# Fitting a minibinder to a DUF1697 protein

A protein surface that mixes charged, polar and oily groups poses a chemical problem: a binder must cover the oily patches while replacing the hydrogen bonds that polar groups make with water. Here the target is a DUF1697 domain-containing protein from Pseudomonadota, and the binder is a 65-residue minibinder.

Target sequence: MSLKVALMRSILVNGQRVKMEDARALVTKVGGKDVRSVIATGNLLFRSDEAPRILEDALEKACSDFYGRATEMVVKTSGEWQALLAANPFPEEAARAPSRLLVWAMRTPLPDKGLEQLLRRARGPERIARTESGDLYVWFGESLISESKIPAGFSLKALGTVGTNRNWNTAMKIAQAFGAMARG

Starting binder: MLTKEEKKFIKKFIKFILDKGEEDYTEEDEKEFDRLVKIYRDKILPKLPFEIHINNNGGSYEIKL

Backbone model:
Amino acid sequence: MSLKVALMRSILVNGQRVKMEDARALVTKVGGKDVRSVIATGNLLFRSDEAPRILEDALEKACSDFYGRATEMVVKTSGEWQALLAANPFPEEAARAPSRLLVWAMRTPLPDKGLEQLLRRARGPERIARTESGDLYVWFGESLISESKIPAGFSLKALGTVGTNRNWNTAMKIAQAFGAMARG
Amino acid sequence: MLTKEEKKFIKKFIKFILDKGEEDYTEEDEKEFDRLVKIYRDKILPKLPFEIHINNNGGSYEIKL
């Protein structure tokens, strides 16, 4: 079975904080094997031969059945995750301040119009780059994320697709967990 | 129809979530997050035609106020 990660777009669903025990149970319910979580932000690693889009739909339904509402899920294979991290266009920034570099995993490749409107939102030290896979990196520099105009640009309407982010620390921890699971 | 105070609460809640990754939360932060979630759930969420999408690891959100 291949290794996959499911990223929950929200850890607050229908007014409830998502517990990782419950989130792991959702993955088991949709047929995921060897289920683990990395950090409490909804990073669920598992084995499955099912296609990522099928898993996204199944997990969203399982989430809706459990909580009464769904949150979007983004599923990537370990190979896709490895390629995404290898494509990091900001390696010096990642080394200097990894919590200020966000990796945006997109359900489908970000279109040019989506990228153009995000670039217009960047201010001062903020930088945005789209990878060949159509995912994104956002560097905030010294800007406060809560004061940035970039996050509001990640709506389905503005982008034509869905994505969710993790900082570089978390992205690396997911990759490390994939490595551990592949050995064991 | 959110009041002025309820809109201020949402801005505070978003700032709490976005400016510190959950991996860095102290016990005090965990308690404060739970307190803010309870207020959001009890006072704010019933008034919204949508749910706020939140991921506190420098995440995205979609708010229509």

All structures and binding effects come from evaluating computer models, and none is measured. Each mutant is compared with the parent sequence, the best design so far, and replaces it only by ranking better. Substitutions are always in the binder, and target residues are marked as such.

## The loop after helix 2 and its surroundings

What do E to Q at position 51 and I to F at position 54, both in this loop, do?

Result: The mutant ranks better and becomes the parent sequence. Q51 gives up a salt bridge to target R69 but packs against it, hydrogen-bonding to the backbone of target N14 and A70. F54 keeps its backbone bonds to target S10 and I11 and adds packing on target L12. Covering that leucine may help, though the substitutions are not tested separately.

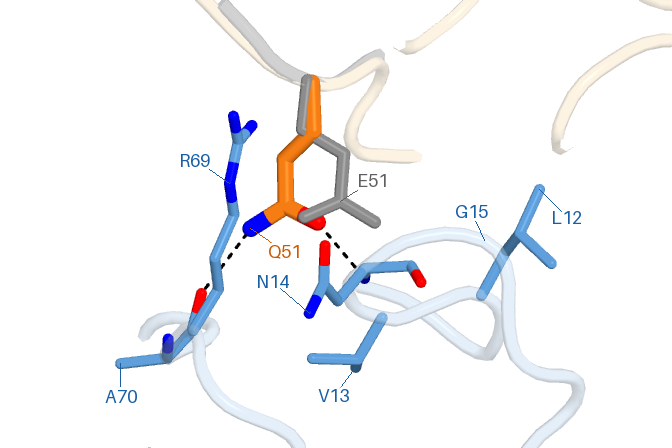
E to Q at position 51 near target N14, R69 and A70, with old side chains gray, new ones orange and target residues blue in all close-ups. Throughout, dashed lines are the polar contacts of just the one model drawn; the description keeps to bonds found in a majority of the models.

What follows from E to Q at position 30 and L to F at position 45, in helix 2?

Result: The predicted effect is negative. Neutral Q30 loses the salt bridge to target R17, and binder D34 loses its own. F45 extends its packing from target N14 to G15, apparently too little compensation.

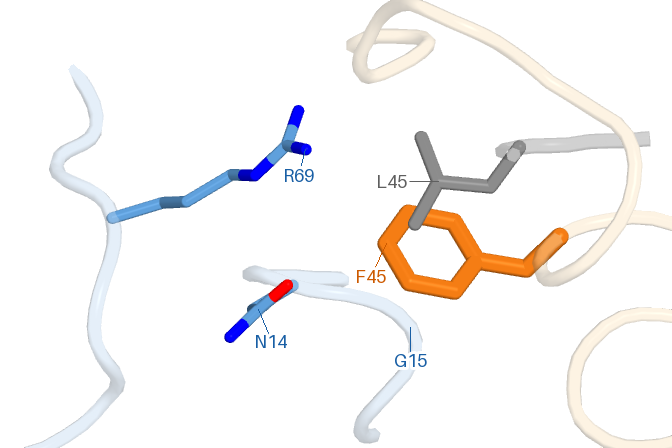
L to F at position 45, with target N14 and G15.

How about F to L at position 33 in helix 2, with Q to L at position 51 and E to F at position 62 in the loop?

Result: This mutant ranks far worse. The smaller L33 keeps target R17 but loses I11. L51 has no amide to bond with the target backbone, and F62 forfeits a salt bridge to target R9.

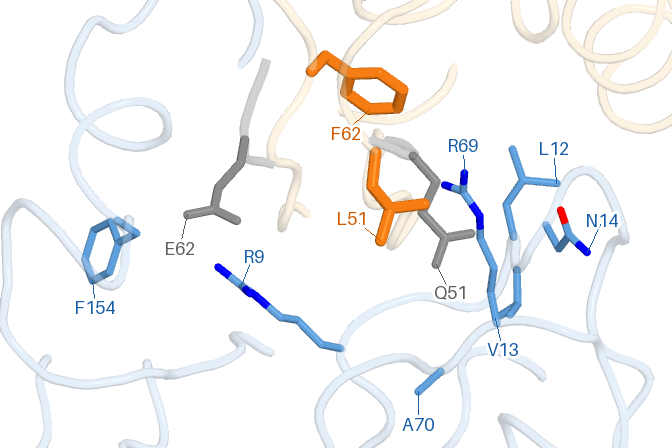
Q to L at position 51 and E to F at position 62, with target R9, N14 and A70.

What happens with H to E at position 53 and E to D at position 62, in the same loop?

Result: The predicted effect is positive, and both substitutions enter the parent sequence. Where histidine packed on target R9, E53 packs on target S10 and hydrogen-bonds to T71. Yet it sits near the like-charged target E72, and the shorter D62 only grazes target R9, so the contacts explain the gain incompletely.

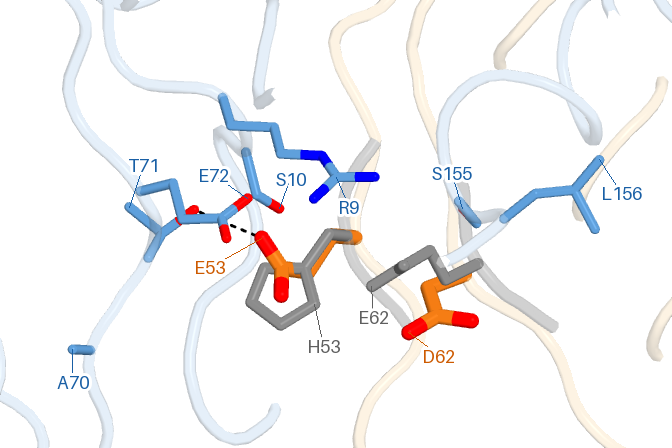
H to E at position 53 and E to D at position 62, with target R9, S10, T71 and E72.

## Around the target's arginines

What comes of three loop substitutions, E to D at position 22, F to Y at position 54 and S to K at position 60?

Result: By the model, the mutant is less likely to bind. The pose shifts, and D22 trades the salt bridge to target R17 for a hydrogen bond to T41. Y54 loses target L12 and the backbone bond to I11. K60 loses serine's contacts with target R9 and W104, perhaps repelled by the arginine.

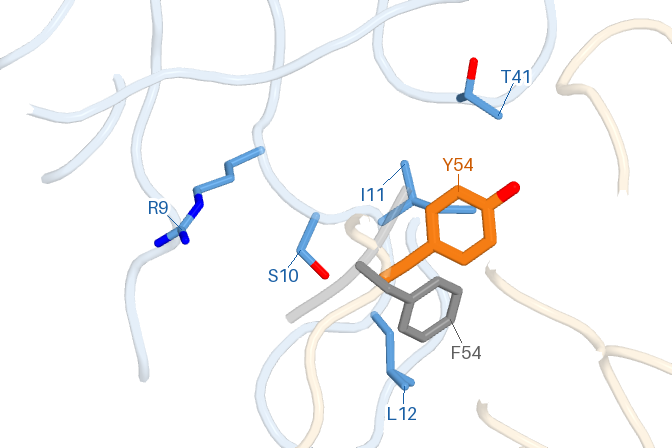
F to Y at position 54, with target S10, I11 and L12.

And D to I at position 34 and L to I at position 45 in helix 2, with S to Y at position 60 in the loop?

Result: The predicted effect is strongly negative. In a shifted pose, none of the new residues holds a lasting contact. Gone are the salt bridge from position 34 to target R17, the packing on target N14, and serine's contacts with target R9 and W104. The blame cannot be assigned to one substitution.

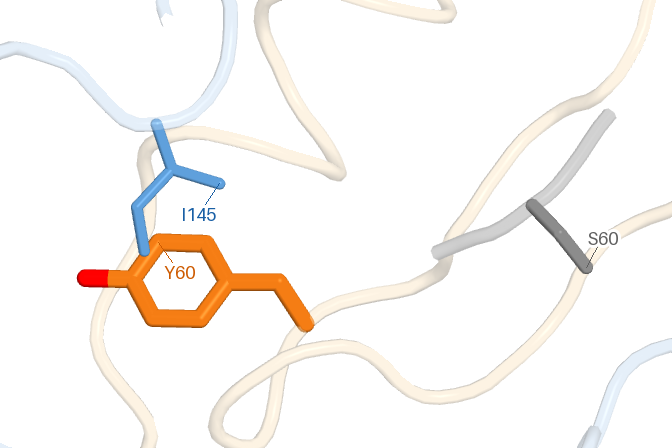
S to Y at position 60 near target I145, with the parent overlaid on the mutant's pose.

What about E to S at position 23 and N to M at position 56, in loops, with F to E at position 33 in helix 2?

Result: The mutant ranks much worse. S23 gains a hydrogen bond to target N167, and M56 packs on target I11 and T41. However, E33 gives up the ring's packing on target I11 and R17, and binder E22 and E30 lose their R17 salt bridges. The ring may help organize this patch.

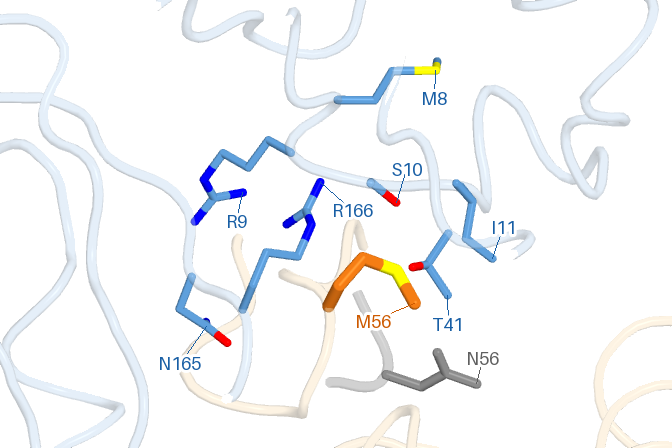
N to M at position 56, with target R9, I11, T41 and N165.

## The helices and neighboring loops

What is the effect of D to E at position 19 in helix 1 and R to P at position 41 in helix 2?

Result: The model finds binding far less likely and gives no reliable pose. In the parent, D19 hydrogen-bonds to target S146 and R41 packs on target G15. Proline, lacking a backbone NH, may disrupt the helix.

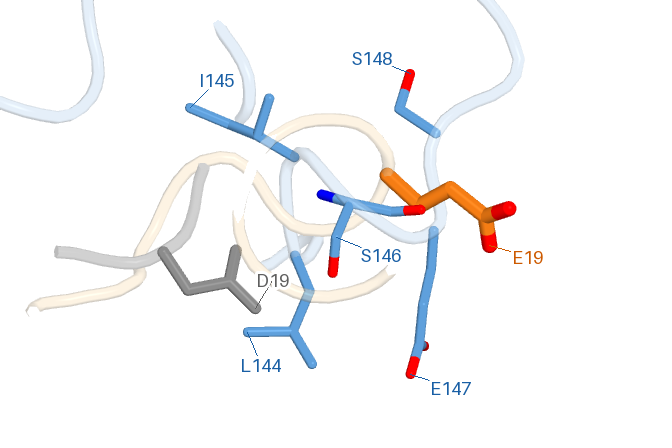
D to E at position 19 near target S146, overlaid on the parent's pose.

How does K to Y at position 15 in helix 1 fare with E to D at position 22 and Q to F at position 51 in the loops?

Result: It ranks far worse, with the binder's placement uncertain. The original residues contact target S146, R17 and the N14 and A70 backbone, respectively. Aspartate has less reach and phenylalanine lacks hydrogen-bonding groups, but these explanations remain guesses.

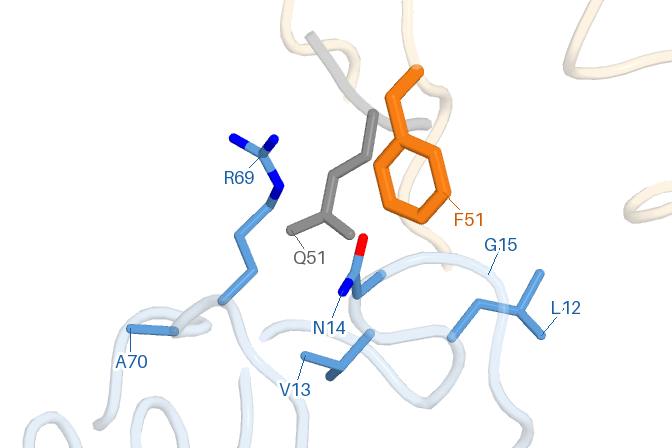
Q to F at position 51, with target N14, R69 and A70.

What do L to R at position 45 in helix 2 and I to H at position 52 in the loop bring?

Result: A large negative effect is predicted. The binder adopts a different pose. R45 leaves target N14 and only brushes L12, while H52 moves from fleeting contact with target S10 and L12 to I145. Both replace oily side chains that may support the binder's shape.

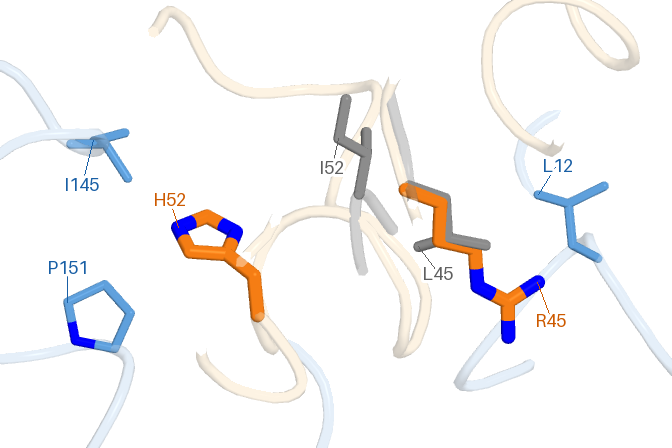
L to R at position 45 and I to H at position 52 near target L12 and I145, with the parent overlaid on the mutant's pose.

## Along the target's strands

What happens with S to D at position 60 and Y to F at position 61, in the binder's last loop?

Result: The mutant is much less likely to bind, by the model. Despite its complementary charge, D60 loses target R9, along with W104. F61 moves from target P151 to A152, and binder N55 and N57 lose target T41.

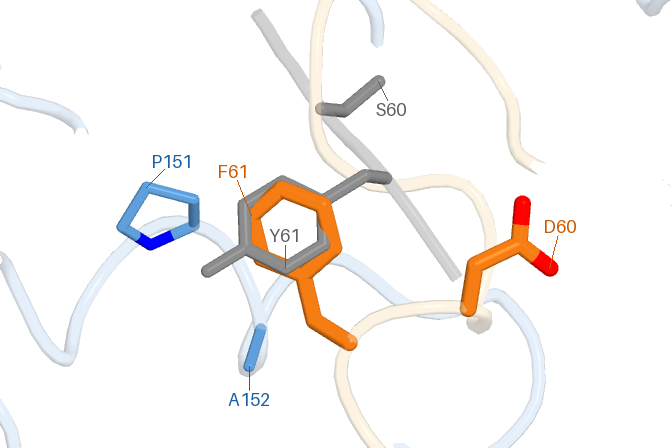
S to D at position 60 and Y to F at position 61 near target P151 and A152, with the parent overlaid on the mutant's pose.

What about L to F at position 36 in helix 2, with N to E at position 56 and S to Y at position 60 in the loop?

Result: The mutant ranks better and becomes the parent sequence. Asparagine made only glancing contacts, but E56 hydrogen-bonds to target T41, T170 and the N167 backbone, and packs on R166. Y60 packs on target R9 and W104 and hydrogen-bonds to T164 and N165. Position 36 has no stable target contact either way. Tyrosine at 60 made no lasting contacts earlier, so its fit seems to depend on the accompanying residues.

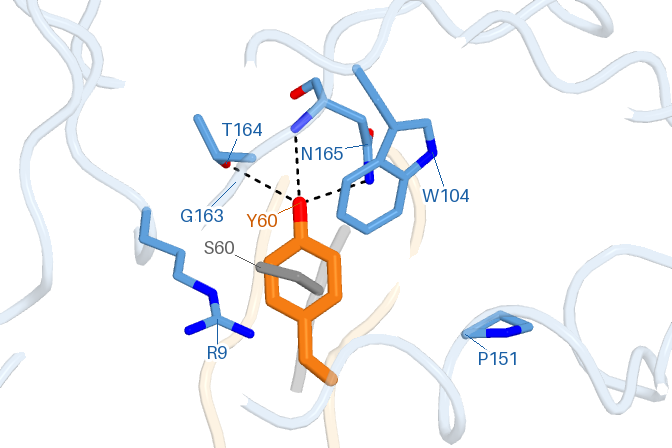
S to Y at position 60, with target R9, W104, T164 and N165.

How do L to Q at position 45 in helix 2 and N to T at position 55 in the loop compare?

Result: The predicted effect is sharply negative, and no dependable pose emerges. The parent's L45 packs on target N14, and its N55 hydrogen-bonds to target N165. Polar glutamine and branched threonine may fill these roles poorly.

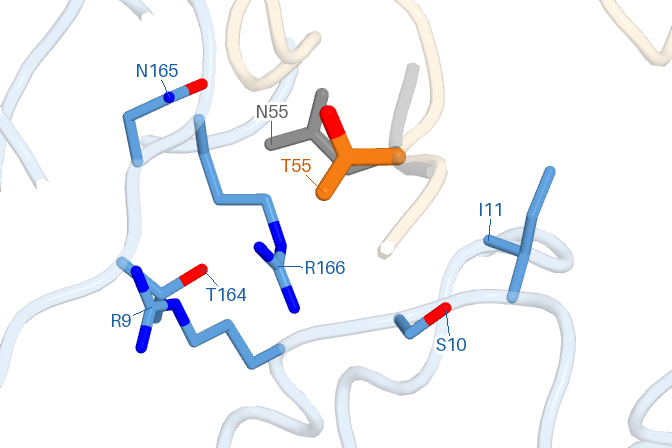
N to T at position 55 near target N165, overlaid on the parent's pose.

What follows from E to Q at position 56 and Y to F at position 60, in the loop?

Result: This mutant ranks worse. Q56 packs on target I11 and T41 but loses glutamate's hydrogen bonds. F60 keeps target W104 but loses R9, T164 and N165. Shape alone seems insufficient without the carboxylate and hydroxyl, although binder E22 also loses its salt bridge to target R17.

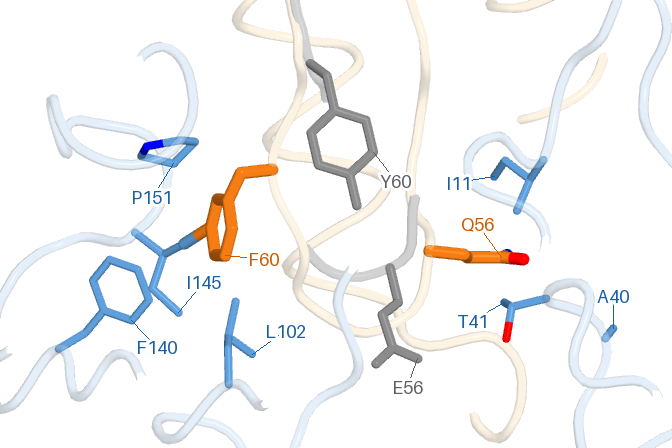
E to Q at position 56 and Y to F at position 60 near target I11 and T41, with the parent overlaid on the mutant's pose.

## Helix 2 and the loop together

What do E to F at position 30 in helix 2 and Y to W at position 61 in the loop do?

Result: Binding is far less likely, by the model. F30 packs on target R17 and A40, and W61 goes from grazing target A152 to packing on it and P151. But the pose shifts and positions 22 and 30 lose their salt bridges to target R17, which packing apparently cannot replace.

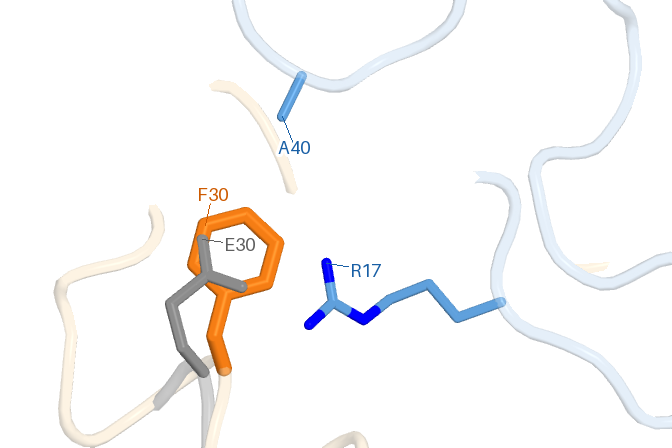
E to F at position 30 near target R17 and A40, with the parent overlaid on the mutant's pose.

And F to L at position 33 in helix 2, with E to L at position 56 in the loop?

Result: The predicted effect is negative. L33 again loses target I11. L56 packs on target I11 and T41, but its side chain cannot make glutamate's hydrogen bonds. Binder E22 also loses its salt bridge to target R17.

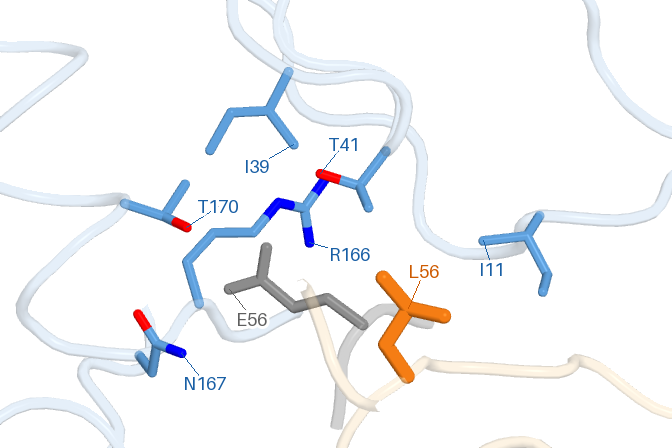
E to L at position 56, with target I11, T41, N167 and T170.

## What the target wants

The best design carries F36, Q51, E53, F54, E56, Y60 and D62. It ranks far better than the start, and its predicted interface is confident.

Final binder: MLTKEEKKFIKKFIKFILDKGEEDYTEEDEKEFDRFVKIYRDKILPKLPFQIEFNENGGYYDIKL

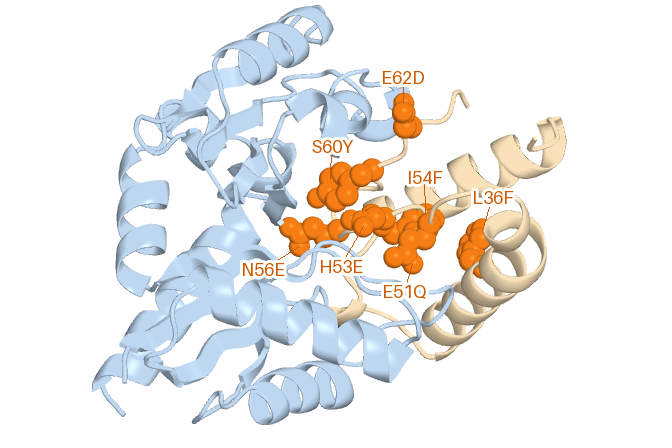
The final complex, with the target pale blue, the binder pale orange and side chains that differ from the start as orange spheres.

Because substitutions always come in groups, the preference at each position is an inference. The predictions favor acidic binder residues at 22, 30 and 34 around target R17. They favor hydrophobic cover for target I11 and L12 from binder F13, I17, F33, V37, Y40 and F54, with binder L45 resting on target N14.

In the binder's loop, they favor an amide at 51 for the target backbone, backbone hydrogen bonds from 54, and asparagines at 55 and 57 for target N165. A carboxylate at 56 suits target T41 and T170, and a tyrosine at 60 offers a ring to target W104 and hydrogen bonds to T164 and N165.

By the model, it is best to avoid removing the acids around target R17, replacing binder F33 or L45, putting proline in helix 2, or placing purely hydrophobic side chains at binder positions 51 and 56.